User: Which surface of the target does the binder cover?

Reply: The target is a response regulator from an unclassified Sphingomonas, possibly a single domain of it. The site spans a helix near its N-terminus and neighbouring loops. All structures and outcomes here are computed, not measured.

User: The target sequence is MHALIIENQFLIATHVEDCLRDLRYKSFDVVETQEASIAAAEEHCPDLITADHKLALGTGVDAIHAICADRNIPFVLITCYPKEVERELPDAKILAKPISSDALSDAVREAVAAVGKTSGSQHADI

The starting minibinder is QNYESARELVEDIGRELLEENRELGDLYVQYFGESNVDGLSVDEAEEVIESFIRLYYRWKRRRAQ

The first round makes Tyr31Trp in binder helix 2, with Val48Leu and Tyr56Ala in helix 3. The start has no reliable pose to supply contacts. Say whether they raise binding.

Reply: They don't; predicted binding is flat, and the placement remains uncertain. The start stays the current lead, and each round builds on whichever design holds that place.

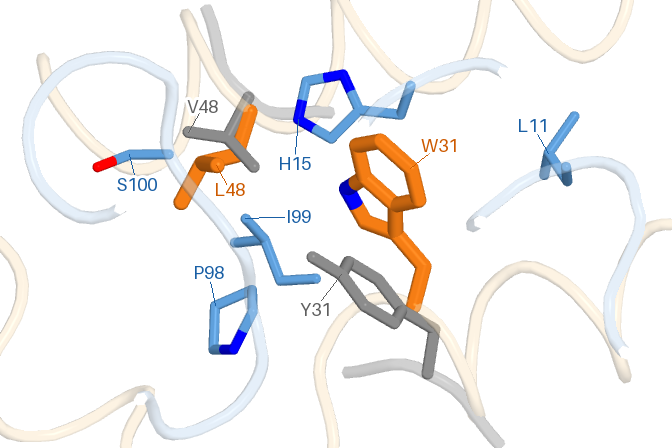
Tyr31Trp and Val48Leu near target Leu11, His15 and Pro98, the old binder overlaid on the new pose, with old side chains gray, new ones orange and target residues blue. Each close-up shows one of several predicted models, with close polar atoms joined by dashes; a bond that most other predictions lack is treated as absent in the text.

User: After Gln30Glu, Val48Ile and Leu55Thr, again without known contacts, does binding go down?

Reply: No, predicted binding goes up, and this becomes the current lead. A pose emerges: Ile48 rests on target Pro98 and Ser100, Thr55 meets Thr14 and His15, and Glu30 grazes Gln9. These branched residues at 48 and 55 may help seat helix 3, though neither is tested alone.

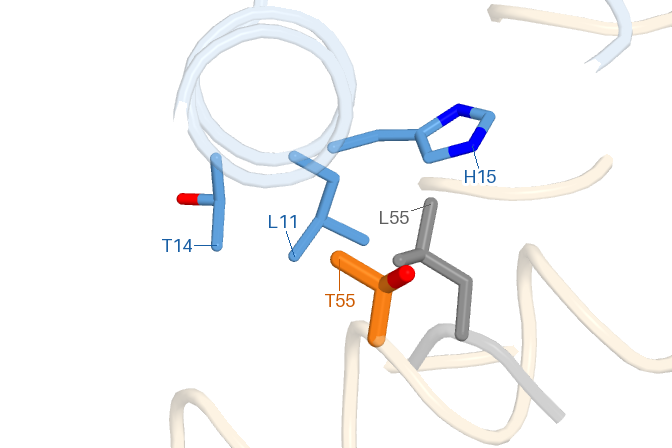
Leu55Thr beside target Leu11, Thr14 and His15.

User: Categorise Glu16Gln, Ser51Glu and Phe52Tyr by their effect on affinity. Glu16, in helix 1, has no lasting contact; Ser51 hydrogen-bonds to target His15; Phe52 lies against Leu11 and Ile12.

Reply: Strongly affinity-enhancing, as predicted, so all are carried forward. Glu51 hydrogen-bonds to target His15 and to Ser101, including its backbone. Tyr52 keeps Leu11, and Gln16 stays clear. Glutamate's longer reach plausibly helps, but the credit is shared.

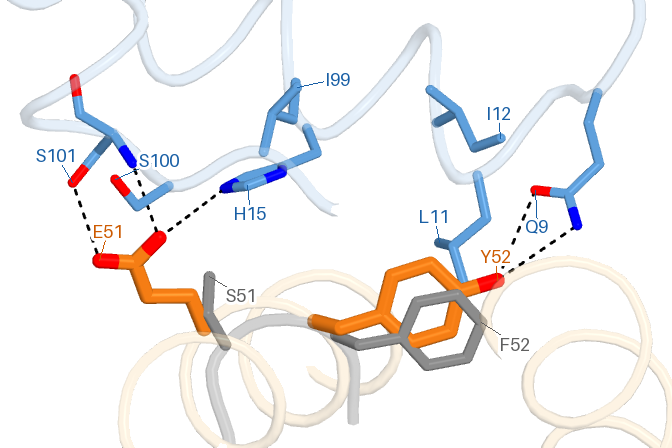
Ser51Glu and Phe52Tyr near target Leu11, His15 and Ser101.

User: Comment on whether Glu47Gln, Glu51Arg and Arg62His favour binding. Glu47 sits near the target's like-charged Asp102, Glu51 bonds to His15 and Ser101, and Arg62 pairs with Asp18.

Reply: They strongly disfavour predicted binding. Gln47 and His62 make no stable contact, and Arg51 keeps both partners but loses the backbone bond. That loss and the broken salt bridge probably outweigh any relief of repulsion.

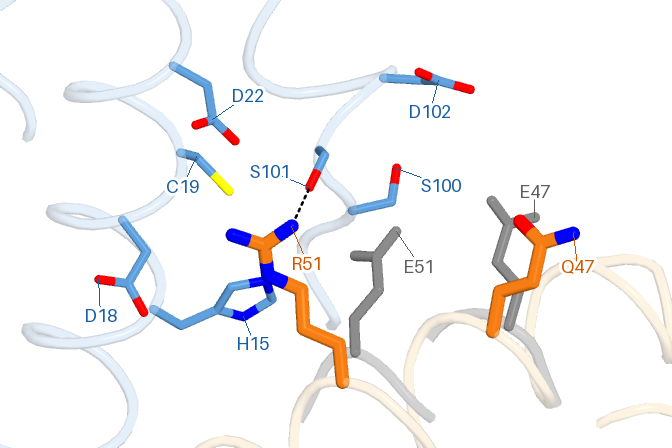
Glu51Arg and Glu47Gln near target His15, Ser101 and Asp102.

User: Are Tyr31Ile, Ile48Leu and Tyr52Leu bad news? Tyr31 touches target Ile12, Lys97 and Pro98 and bonds to the Ile99 backbone; Ile48 covers Pro98 to Ser100; Tyr52 touches Leu11.

Reply: Yes, modelled binding falls. Ile31 shifts to target Gln9, Leu11 and Ile12, while both leucines keep their predecessors' partners. The binder loop between helices 2 and 3 loses contacts with Lys97 and Pro98, but no single substitution can be blamed.

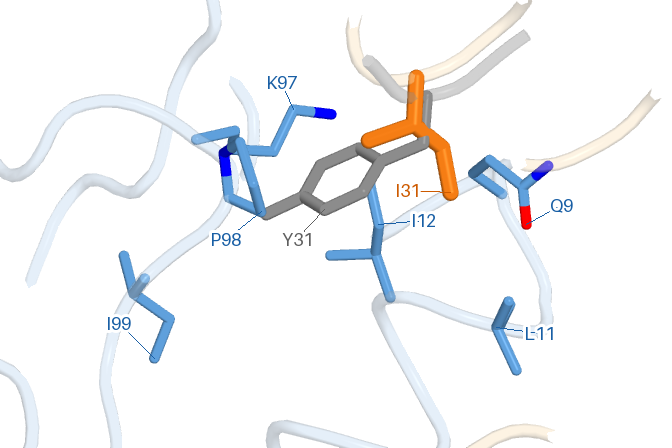
Tyr31Ile near target Leu11, Ile12 and Pro98.

User: Say whether Tyr57Glu, at a helix 3 position with no lasting target contact, raises binding.

Reply: It doesn't; predicted binding is level and the current lead stays. Glu57 also lies off the interface, which probably explains the tolerance.

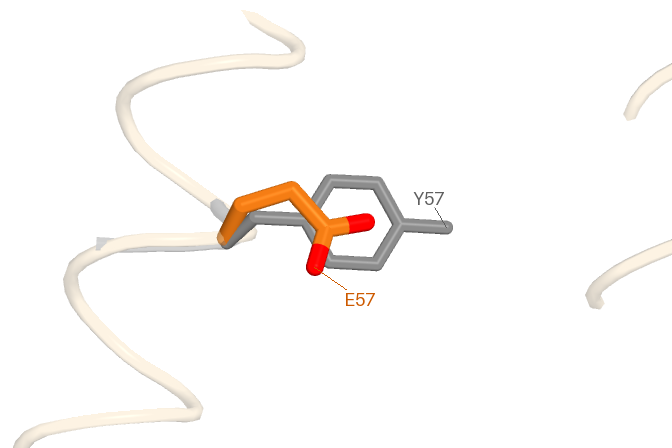
Tyr57Glu, with no target residue near enough to draw.

User: Tyr31 spans target Ile12 and Lys97 to Ile99. After Tyr31His, does binding drop?

Reply: Yes, sharply, in the prediction. His31 keeps target Ile12 and Pro98 but loses Lys97 and the backbone bond, and binder Ile48 leaves Ile99. The polar ring seemingly gives up tyrosine's contacts without supplying hydrophobic replacements.

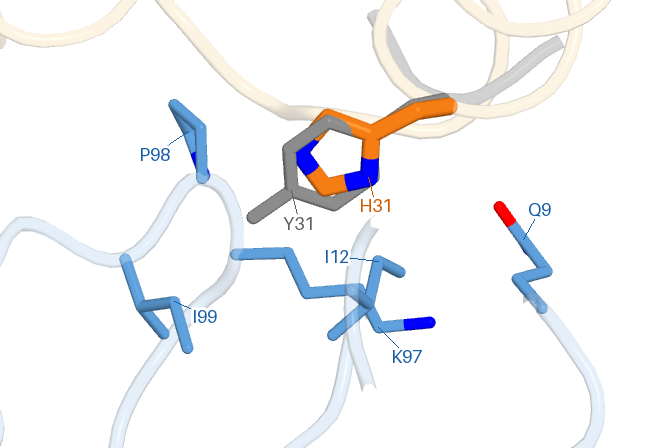
Tyr31His near target Ile12, Pro98 and Ile99.

User: Categorise Phe32Leu, Ile48Leu and Thr55Leu. Phe32 and Ile48 both touch target Pro98, and Thr55 sits against Leu11, Thr14 and His15.

Reply: Strongly affinity-reducing in the model, with no dependable pose left. Leu55, also present in the start, may crowd the target helix, though the other substitutions could contribute.

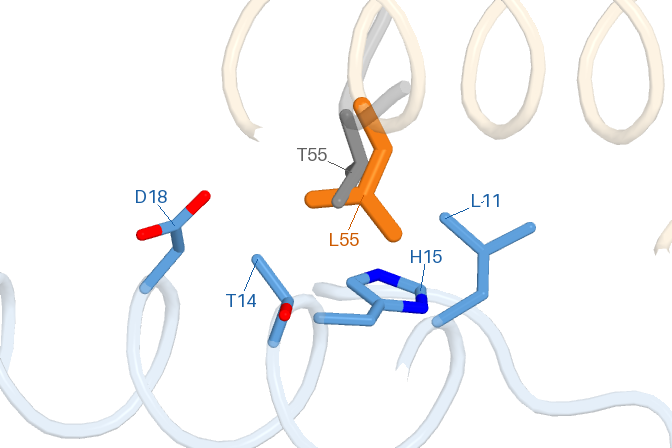
Thr55Leu beside target Leu11, Thr14 and His15.

User: Do Glu51Gln, Tyr52Pro and Tyr56Glu favour binding? Glu51 bonds to target His15 and Ser101, and both tyrosines touch Leu11.

Reply: They heavily disfavour predicted binding, and the pose becomes uncertain. Proline could distort helix 3, and glutamate is a poor partner for hydrophobic Leu11.

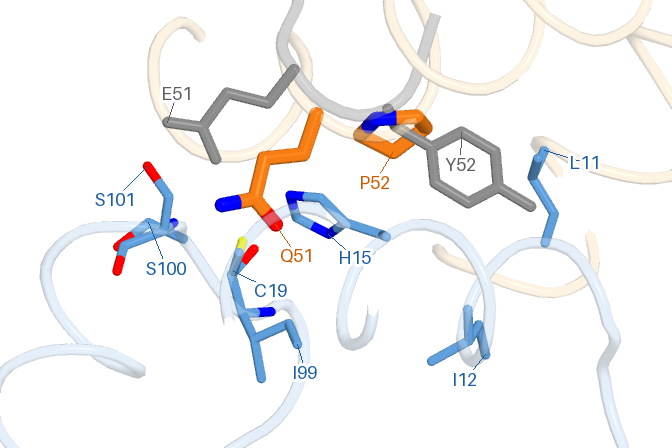
Glu51Gln and Tyr52Pro, overlaid on the earlier design's pose, near target Leu11, His15 and Ser101.

User: Arg58, in helix 3, forms a salt bridge with target Asp18. Is Arg58His bad news?

Reply: Yes, predicted binding weakens. His58 finds no partner, and binder Arg62 loses Asp18 too. Histidine, shorter and mostly uncharged, probably cannot sustain the pairing.

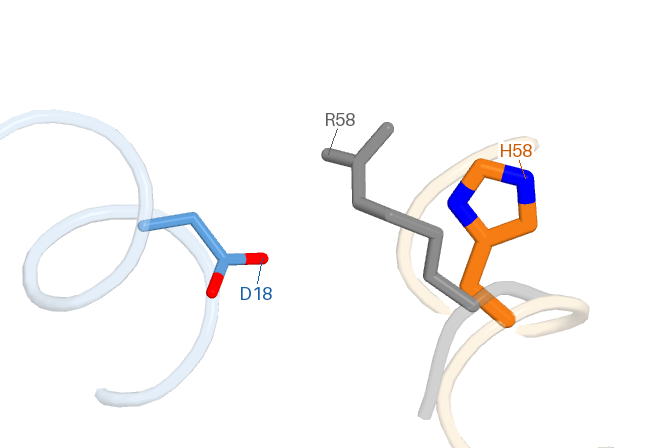
Arg58His near target Asp18.

User: Say whether Leu27Thr, Phe32Ile and Arg62Tyr raise binding. Leu27, in helix 2, touches target Phe10 and Leu11; Phe32 touches Pro98; Arg62 pairs with Asp18.

Reply: They don't; they greatly lower predicted binding. Thr27 keeps its partners, but Ile32 only brushes Pro98 and Tyr62 loses the bridge. Thinner hydrophobic cover and the missing charge may both matter.

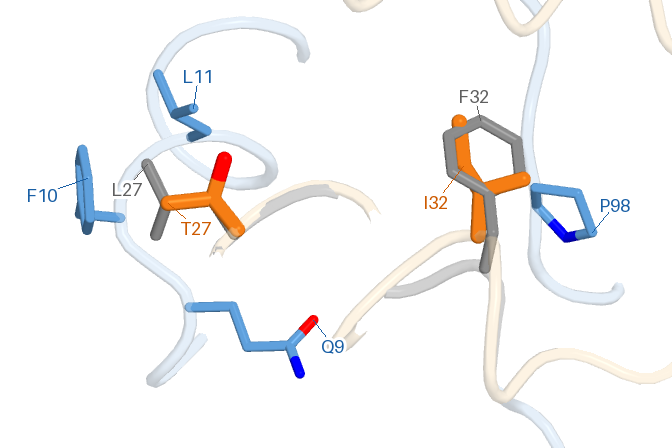
Leu27Thr and Phe32Ile near target Phe10, Leu11 and Pro98.

User: After Glu30Arg, Glu34Val and Glu51Asp, does binding decline? Glu30 grazes target Gln9, the loop's Glu34 touches Cys80 and pairs with Lys97, and Glu51 bonds to His15 and Ser101.

Reply: No, it is predicted to stay level, and the current lead stands. Arg30 leans on target Gln9, Val34 keeps only Cys80, and Asp51 scarcely reaches its partners. The contacts don't explain why these losses cost so little.

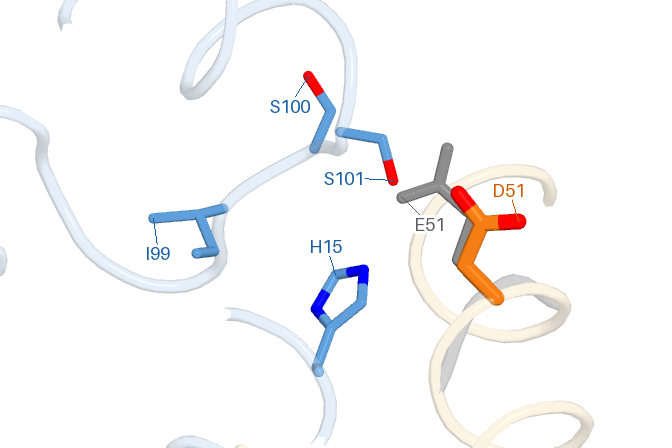
Glu51Asp near target His15 and Ser101.

User: Categorise Ser35Ala, Tyr52Phe and Thr55Arg. Ser35, in the loop, touches target Lys97 and Pro98; Tyr52 touches Leu11; Thr55 touches Leu11, Thr14 and His15.

Reply: Strongly affinity-reducing, by prediction. Ala35 and Phe52 keep those contacts. Arg55 gains a salt bridge to target Asp18 but abandons Leu11 and Thr14, while binder Glu51 loses its bonds to Ser101. A bulky residue at 55 may unsettle helix 3.

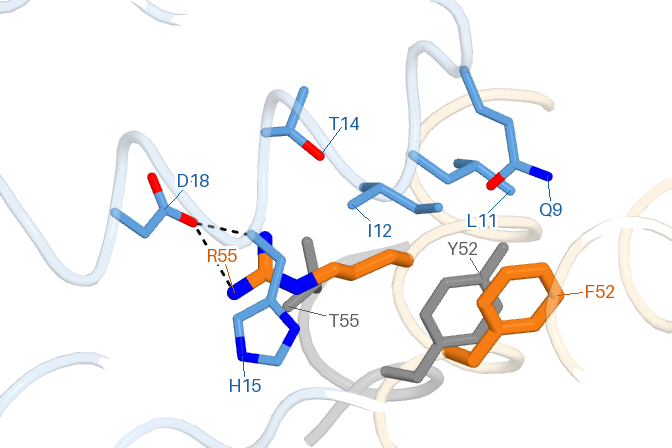
Thr55Arg and Tyr52Phe near target Leu11, His15 and Asp18.

User: Comment on Glu19Arg, Ser35Val and Trp59Glu. Glu19 lies off the interface, Ser35 touches target Lys97 and Pro98, and Trp59 covers Phe10 and Thr14.

Reply: They strongly disfavour modelled binding. The partners are unchanged, so contacts alone don't explain it. Replacing a large aromatic ring with a charge beside target Phe10 is one plausible cost.

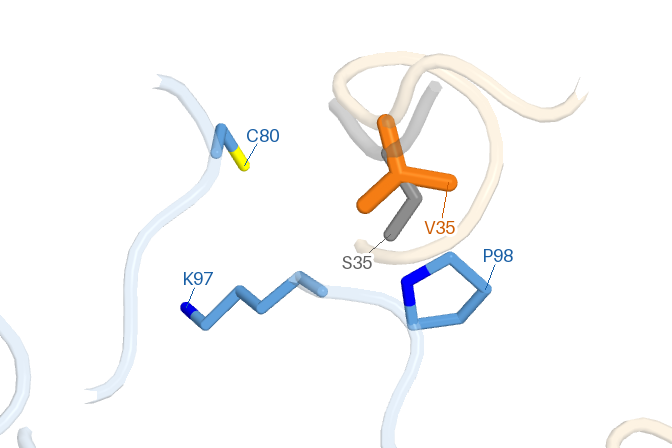
Ser35Val near target Cys80, Lys97 and Pro98.

User: Is Ser35Arg, at that same spot against target Lys97 and Pro98, bad news?

Reply: Yes, predicted binding drops. Arg35 holds no contact, binder Glu34 loses target Lys97, and binder Leu40 leaves Pro98. A long positive side chain probably fits poorly beside the lysine.

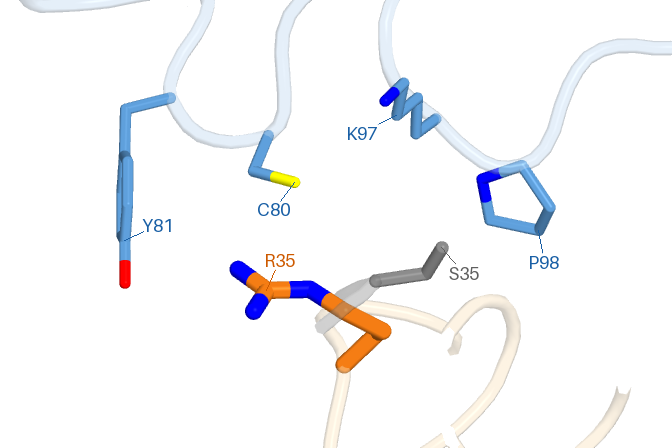
Ser35Arg near target Lys97 and Pro98.

User: Say whether Tyr56Phe, Trp59Leu and Arg62Gln raise binding. Tyr56 touches target Leu11, Trp59 covers Phe10 and Thr14, and Arg62 pairs with Asp18.

Reply: They don't; predicted binding decreases. Phe56 keeps Leu11, but Leu59 reaches only Phe10 and Gln62 loses the bridge. Reduced coverage and lost charge are both likely contributors.

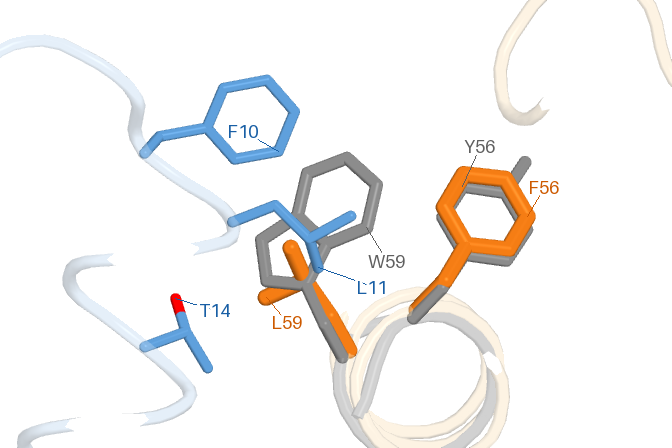
Trp59Leu and Tyr56Phe near target Phe10, Leu11 and Thr14.

User: After Glu51Lys, replacing the residue bonded to target His15 and Ser101, does binding go down?

Reply: Yes, steeply, the model predicts. Lys51 merely brushes Ser101. Since the aspartate variant held level with few contacts and the arginine variant fell, charge may matter more here than the hydrogen bonds themselves.

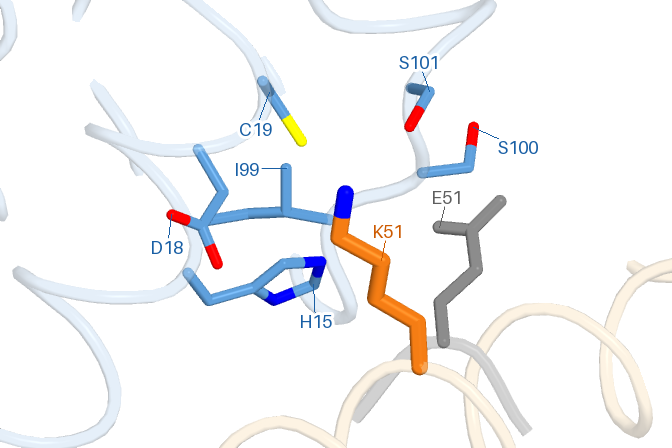
Glu51Lys near target His15 and Ser101.

User: Categorise Glu34Asp, Asn36Trp and Arg58Asn. Glu34 meets target Cys80 and Lys97, Asn36 skims Lys97 and Pro98, and Arg58 pairs with Asp18.

Reply: Predicted to be strongly affinity-reducing, leaving no trustworthy pose. Losing Arg58 was already costly alone, and a bulky tryptophan may also disturb the loop.

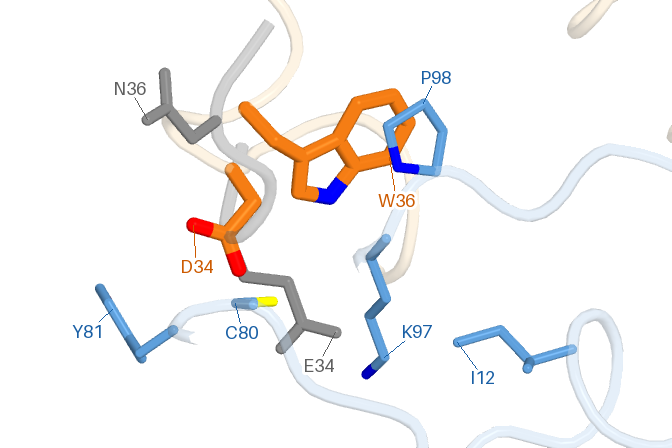
Glu34Asp and Asn36Trp near target Cys80, Lys97 and Pro98.

User: Does Tyr31Val favour binding? Tyr31 touches target Ile12, Lys97 and Pro98 and bonds to the Ile99 backbone.

Reply: It favours predicted binding and becomes the current lead. Val31 settles on target Leu11 and Ile12, and binder Glu30 gains a backbone hydrogen bond with Gln9, although the Lys97 salt bridge goes. Binder Tyr52 now reaches Ile12 and bonds to His15 and the Ile99 backbone. Valine may leave room for Tyr52 while adding hydrophobic contact that histidine lacked. The similar isoleucine came in a variant without Tyr52, which might explain its different outcome.

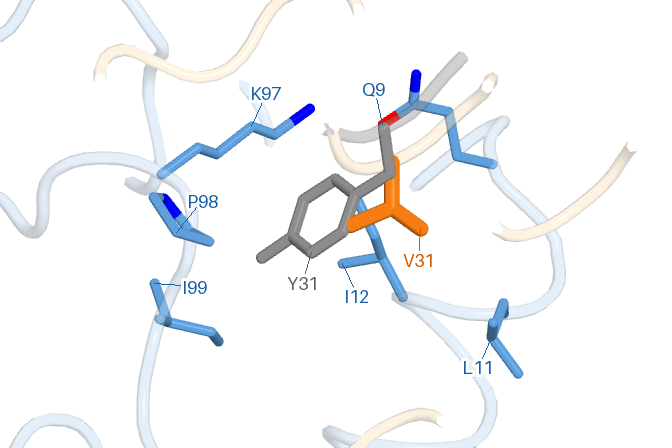
Tyr31Val near target Leu11, Ile12 and Ile99.

User: Which design is best overall?

Reply: That one, with a confident modelled interface and far better predicted binding than the start. It carries Glu16Gln, Gln30Glu, Tyr31Val, Val48Ile, Ser51Glu, Phe52Tyr and Leu55Thr: QNYESARELVEDIGRQLLEENRELGDLYVEVFGESNVDGLSVDEAEEIIEEYIRTYYRWKRRRAQ

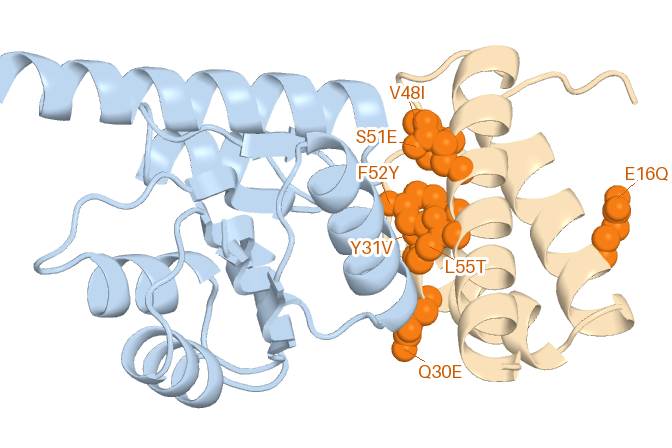
The final complex, target pale blue and binder pale orange, with side chains differing from the start as orange spheres.

User: What does this target want from a binder?

Reply: The predictions favour hydrophobic cover on two patches. Target Phe10, Leu11 and Ile12 take binder Leu27, Val31, Tyr52 and Trp59, while target Pro98 takes Phe32, Val37, Leu40 and Ile48, with a small Ser35 alongside.

They also favour a compact Thr55 against the target helix, an acidic residue at 51 facing His15 and Ser101, and arginines at 58 and 62 near Asp18, though only Arg62 keeps that bridge in the final model. Binder position 57 appears tolerant.

Single substitutions argue against histidine at 31 or 58, arginine at 35 and lysine at 51. Less certainly, the grouped ones argue against bulk at 55, proline in helix 3, and replacing the aromatics at 32 and 59.